Changing a minibinder against a ribonuclease P protein

The starting design is a 77-residue helical minibinder, modelled with its second and third helices against the Deferribacter ribonuclease P protein component. Effects on binding, like the structures, are a prediction model's best guesses, and none has been measured.

Target: MKFTFKKYERIRKKKEFEHVFSSGRWLNSKYVDICYAFGQSRKAGFIVSKKISKKAVIRNKVKRKLREIYRLNKHSLPDNLQLIIVAKKGVDKLKYSDLENEIKTLFNYISDKID

Starting design: DIEELLDDFDLESKDEEDFLGRFYLALYVFHRQYFGDDEEAPHEFIREGSRIIDEAEKNGEDPVDVLRDFFERRLNQ

Structure prediction before any mutation:
């Protein structure tokens, strides 16, 4: 079981974002929201806006945390699920373990609902 | 409200991935804010936004200006 996050797993292109946002379902939580849809492969994207912080270094740190949590937990999701995680206010002050637990709970909910 | 939503854009972002994510999020947030949470997925609105920005890129237009104009037109429809 591989815990890498390669370039081909990143949502990067116009049509990839369009697919998830136009056809996806939303799951809302305290510090993140997740939009998810089915596709041809496993893909993920991460959005951290200026609402979180005006400081780019803080936004990039949050994005790295989200990427790491996805990378380590993605196999709890179907191998054709594509998702975008959107950071919400306060996420930059949250402990990694609390953020990870919130996201793991959301991943479990997604997996159960798809069933 | 339009200007506040657009302020979340990083207008000087050189990273296409970051720009595209924020662009599509802005389309979604605008649709939800002005057309309600109880609507079905906004797939045609998002696709119309994609067509508008594709044409603007071909014409060399500023994507923020195009997005503002798109939002303003939809509020008048």
């Amino acid at each position: 079981m591989k815990f890498t996050f390669k370039k081909y797993e990143r949502i990067r292109k116009k049509k990839e974002f369009e697919h998830v946002f136009s056809s996806g379902r939303w799951l809302n939580s305290k510090y993140v929201d997740i939009c998810y849809a089915f596709g041809q492969s496993r893909k993920a994207g991460f959005i951290v806006s200026k609402k979180i912080s005006k400081k780019a270094v803080i936004r990039n740190k949050v994005k790295r945390k989200l990427r790491e949590i996805y990378r380590l937990n993605k196999h709890s999701l179907p191998d054709n699920l594509q998702l975008i995680i959107v950071a919400k206010k306060g996420v930059d002050k949250l402990k990694y373990s609390d953020l990870e637990n919130e996201i793991k709970t959301l991943f479990n909910y997604i997996s159960d609902k798809i069933d | 409200d339009i200007e506040e939503l657009l302020d979340d854009f990083d207008l000087e972002s050189k990273d296409e991935e970051d720009f595209l994510g924020r662009f599509y999020l802005a389309l979604y947030v605008f649709h939800r804010q002005y057309f309600g949470d109880d609507e079905e997925a906004p797939h045609e609105f998002i696709r119309e936004g994609s067509r508008i920005i594709d044409e603007a890129e071909k014409n060399g237009e500023d994507p923020v200006d195009v997005l503002r104009d798109f939002f303003e037109r939809r509020l008048n429809q």

Binder L20, Y24, L25 and Y28 cover a nonpolar surface that includes target F17, F21, W26, I47 and V86. Around it, acidic binder residues pair with target R10, K14 and K63. Each trial alters the template, the best design so far. Residues belong to the binder unless marked as the target's.

Trial 1. Problem: Is the E57D variant predicted to retain less affinity than the template? Solution: No, it retains about the same. The shorter acid on helix 3 still forms a salt bridge with target K14, so either length appears to serve. E57 stays.

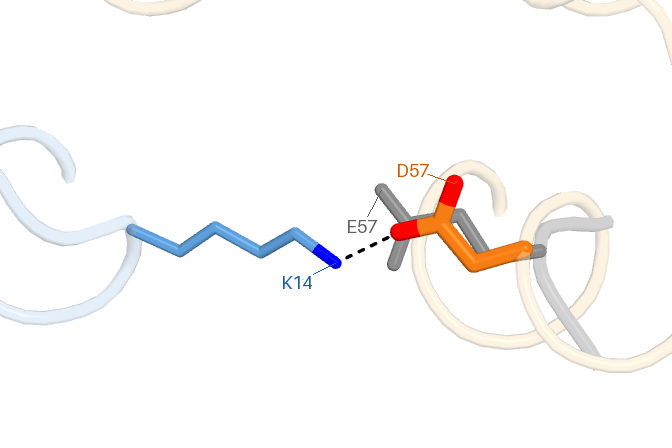
E57D beside target K14, with the old side chain gray, the new one orange and target residues blue. Throughout, dashed lines are the polar contacts of just the one model drawn; a bond that most other predictions lack is treated as absent in the text.

Trial 2. Problem: Does the I53M variant lose affinity in the model? Solution: No, predicted affinity is preserved. On helix 3, isoleucine only grazes target K14, whereas flexible methionine rests against it. Meanwhile R47 loses contact with target E18. With no net gain, I53 stays.

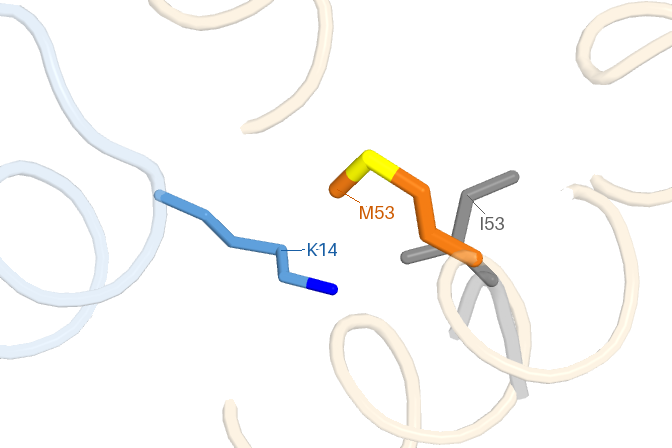
I53M beside target K14.

Trial 3. Problem: Is the E17T variant expected to bind less well than the template? Solution: No, about as well. This helix 2 position gives up its salt bridge with target R10, keeps touching target R12 and adds target F17. D8 also gains a backbone hydrogen bond with target K50, so the gains may offset the loss. E17 stays.

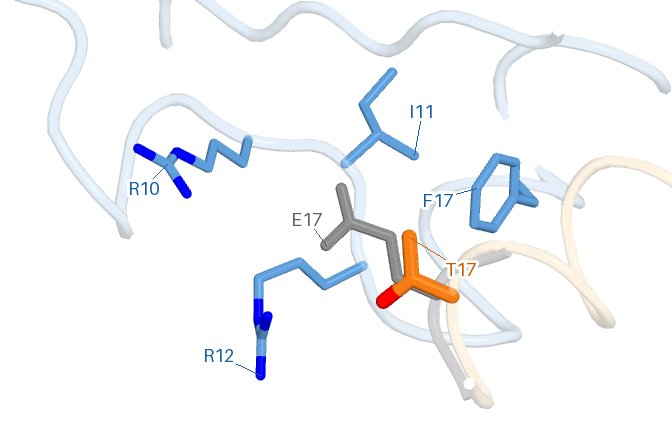
E17T among target R10, I11, R12 and F17.

Trial 4. Problem: Is it correct to say that the G21Y, R22L variant outperforms the template in predicted binding? Solution: Incorrect; it underperforms by a wide margin. On helix 2, G21 lies just within reach of target F17, F21 and I47. Tyrosine presses against target F17, G45 and I47 and hydrogen-bonds to the backbone of target I11. Leucine forfeits R22's hydrogen bond to the backbone of target V48, and L25 loses target V86. The ring may wedge the surfaces apart, but either change could be responsible. Neither is kept.

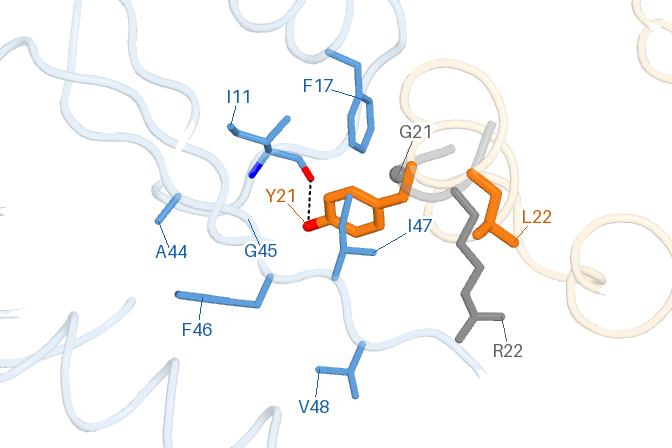
G21Y and R22L near target I11, F17, G45, I47 and V48.

Trial 5. Problem: Is the G21L variant worth pursuing for binding? Solution: No, it is predicted to bind worse. Leucine reaches target F17, F21, I47 and I84, while L20 loses target K13. Although the new neighbours are hydrophobic, both larger residues tried here appear in poorer designs, suggesting that glycine lets helix 2 sit close. G21 stays.

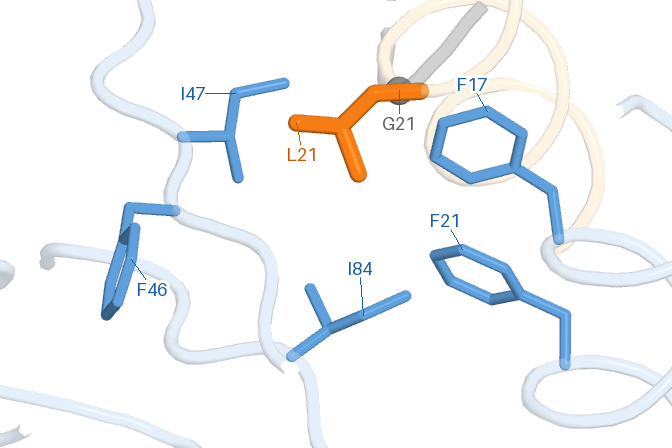
G21L among target F17, F21, I47 and I84.

Trial 6. Problem: If D18T were made, would predicted binding suffer? Solution: No, it would improve. On helix 2, aspartate forms a salt bridge with target K63, which threonine hardly reaches. The bridge from E57 to target K14 also disappears. Exposed ion pairs often contribute little, but these losses do not explain the gain. D18T enters the template.

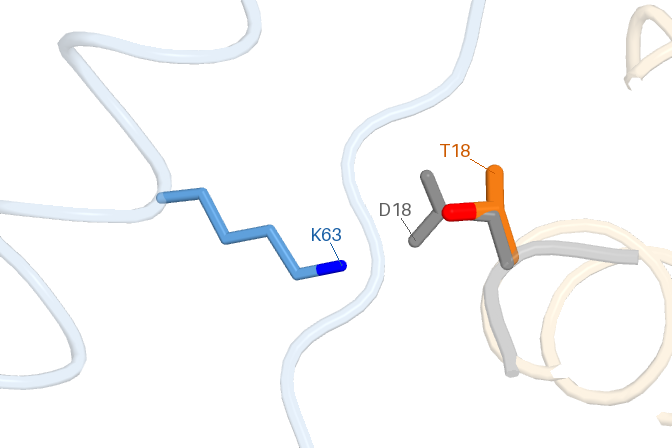
D18T beside target K63.

Trial 7. Problem: Does the Y24F variant retain less computed affinity than the template? Solution: No, it retains about as much. Both rings lie against target K14, F17, E18 and F21 from the middle of helix 2, so the hydroxyl seems dispensable. Y24 stays.

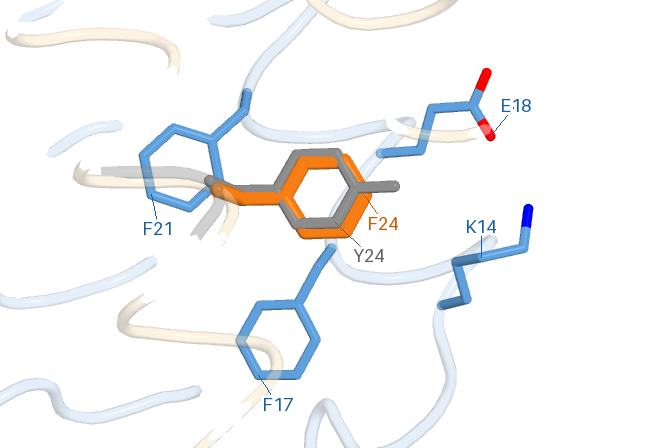
Y24F against target K14, F17, E18 and F21.

Trial 8. Problem: Is the R22Q variant predicted to lose affinity? Solution: No, it gains affinity. Arginine hydrogen-bonds to the backbone of target V48 but puts a positive charge near target R59. Neutral glutamine keeps the bond and presumably relieves the repulsion, although D10 loses a salt bridge with target K50. R22Q is carried forward.

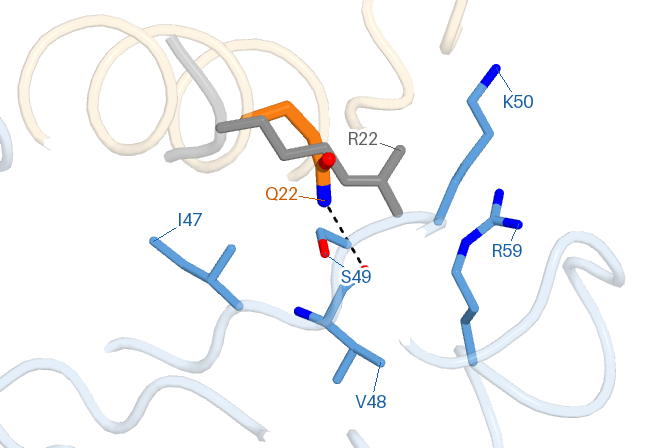
R22Q near target V48, S49, K50 and R59.

Trial 9. Problem: Does the D10L, L25F variant bind less well than the template in the model? Solution: Yes, far less well. In the loop before helix 2, D10 touches target K50 and forms a salt bridge with target R59; leucine loses the bridge and only brushes the lysine. On helix 2, phenylalanine keeps L25's contacts with target F21, I47 and V86 and adds target W26. Lost charge pairing or crowding could each be the cause. Both changes are dropped.

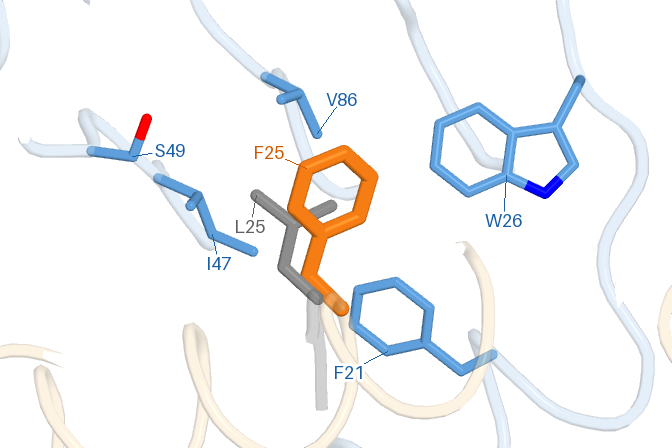
L25F among target F21, W26, I47 and V86.

Trial 10. Problem: Is it correct that the D8A variant is expected to outperform the template? Solution: Incorrect; performance is on par. This helix 1 position still touches target K51 and hydrogen-bonds to target K50, backbone to backbone. Such a bond needs no particular side chain, which may explain the tolerance. D8A is not adopted.

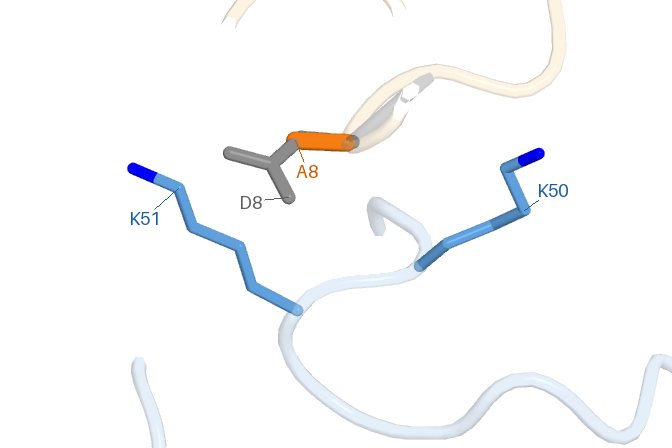
D8A beside target K50 and K51.

Trial 11. Problem: Is the Q22H variant worth pursuing? Solution: Not for binding, which is predicted to be about unchanged. Histidine trades the hydrogen bond to target V48 for contact with target S49. It is usually uncharged, which fits the idea that avoiding a positive charge here matters more than that bond. Q22 stays.

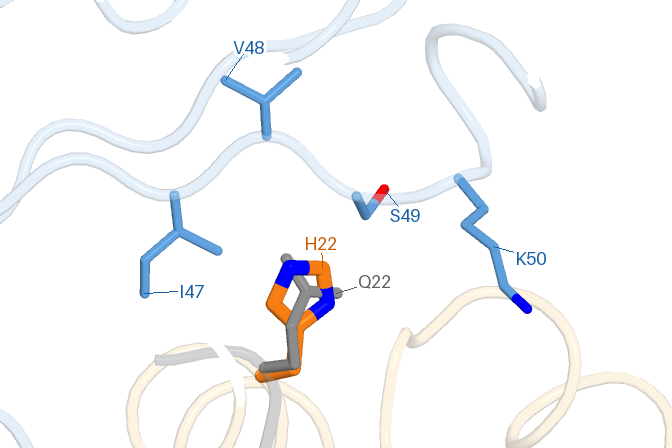
Q22H near target V48 and S49.

Trial 12. Problem: If D10N and L25I were made, would modelled binding suffer? Solution: Yes, it would. Asparagine still touches target K50 but loses the salt bridge with target R59. Isoleucine keeps leucine's partners, though Y28 slips off target F21. Both variants lacking D10 fare worse, hinting that its charge matters, but both also replace L25, so the cause remains open. Neither change is kept.

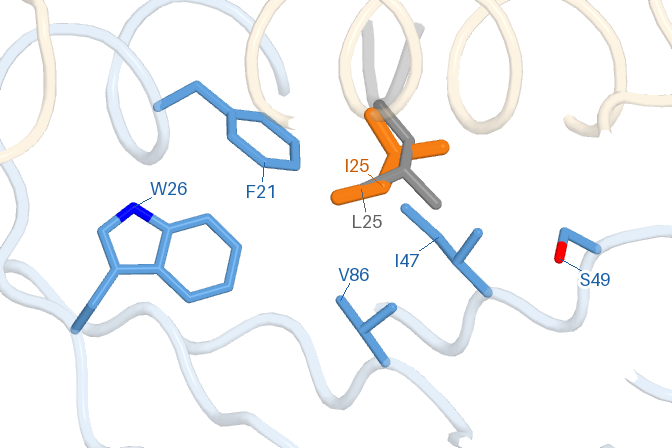
L25I among target F21, W26, I47 and V86.

Trial 13. Problem: Should the E61D variant be expected to retain less affinity than the template? Solution: No, it retains about the same. Neither acid makes lasting contact with the target from this loop, and the charge is conserved. E61 stays.

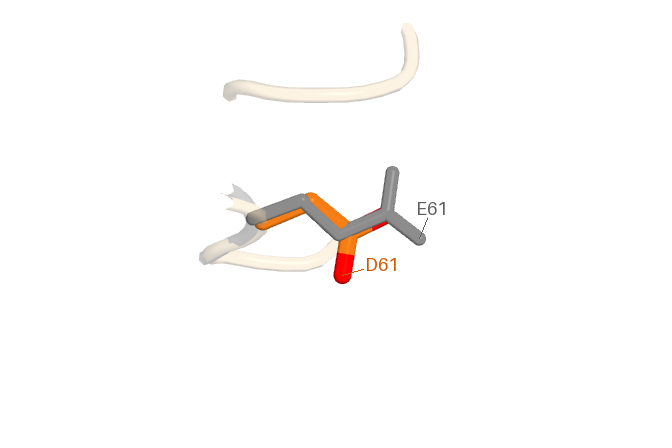
E61D, with no target residue close enough to draw.

Trial 14. Problem: Does the V66A variant lose predicted affinity? Solution: No, affinity is preserved. Neither side chain engages the target from helix 4, and D54 loses contact with target K14 at no evident cost. V66 stays.

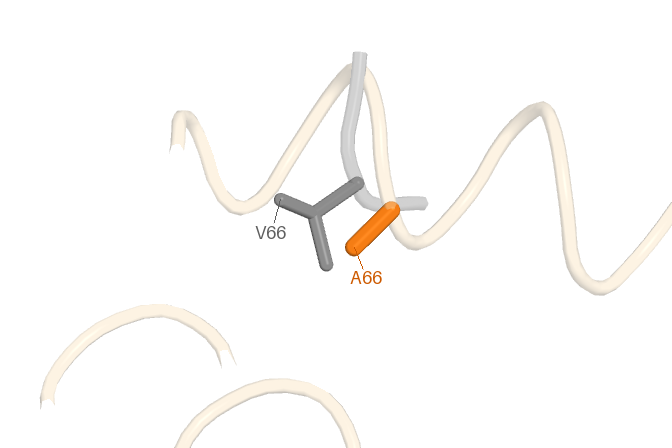
V66A, with no target residue close enough to draw.

Trial 15. Problem: Is the Y24L variant predicted to bind less well than the template? Solution: Yes, less well. Leucine keeps target F17 and F21 but no longer reaches target K14 and E18, and Y28 loses target F21. Since phenylalanine is tolerated, a broad aromatic ring is probably what this site needs. Y24 stays.

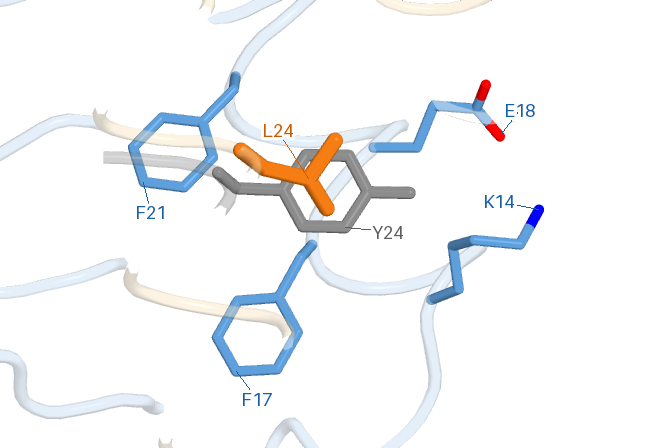
Y24L near target K14, F17, E18 and F21.

Trial 16. Problem: Is it correct to say that the D8Q, F9Y variant outperforms the template in computed binding? Solution: Incorrect; the two are on par. Glutamine preserves the backbone bond with target K50 and the contact with target K51. In the adjoining loop, tyrosine rests on target S49 as phenylalanine does, its hydroxyl finding no partner on the target. The template is unchanged.

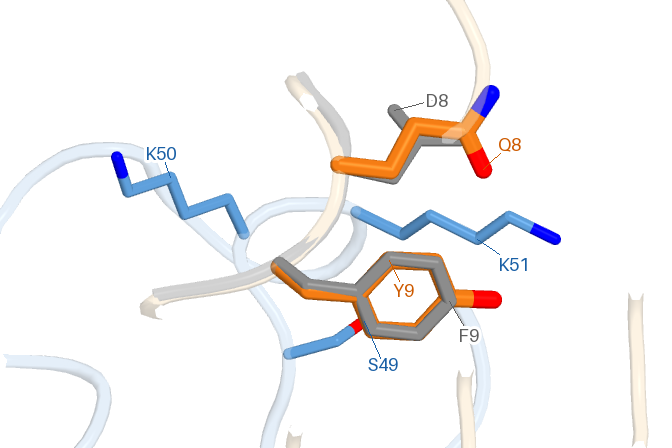
D8Q and F9Y beside target S49, K50 and K51.

Trial 17. Problem: Is the D8Q, L20Y variant worth pursuing for binding? Solution: Yes, it is predicted to bind better. Glutamine keeps the backbone bond with target K50 but leaves target K51. On helix 2, tyrosine keeps L20's contacts with target K14 and F17 and gives up target K13. A ring may suit a lysine chain and a neighbouring phenylalanine better, and earlier variants at position 8 make little difference. Still, L20Y is never tried alone, so the gain belongs to the pair. Both are kept.

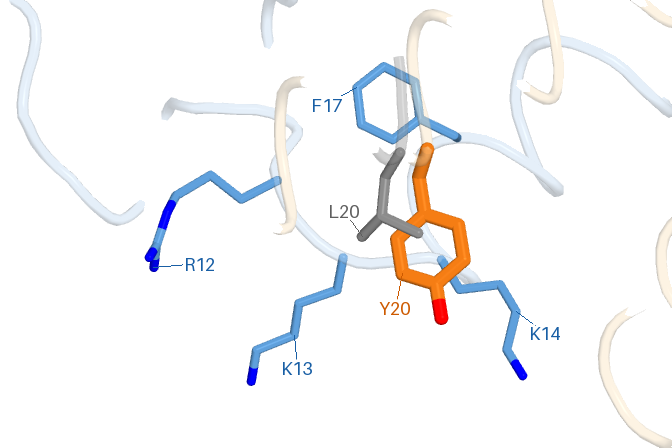
L20Y near target R12, K13, K14 and F17.

The best design overall carries D8Q, D18T, L20Y and R22Q. It is predicted to bind far better than the starting design, with a confidently modelled interface.

Final design: DIEELLDQFDLESKDEETFYGQFYLALYVFHRQYFGDDEEAPHEFIREGSRIIDEAEKNGEDPVDVLRDFFERRLNQ

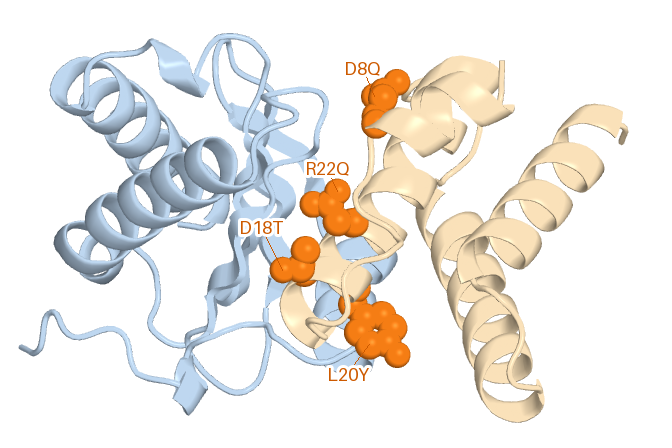
The final complex, with the target pale blue, the binder pale orange and the side chains that differ from the start as orange spheres.

What does this target want from a binder? The predictions favor a close-fitting helix 2 over target F17, F21, W26, I47 and V86. That means glycine at 21, an aromatic ring at 24 and probably tyrosine at 20, with L25 and Y28 completing the nonpolar face. Along helix 3, H43, I46, R47, S50, I53 and D54 follow the target from G24 back to K14, though most of these go untested.

At the edge, the predictions favor a neutral polar residue at 22 and threonine over aspartate at 18. Position 8 bonds through its backbone and tolerates varied side chains. D10, paired with target R59, is safest kept along with L25, since their roles are never separated. The things to avoid are bulk at 21, loss of the ring at 24 and a positive charge near target R59.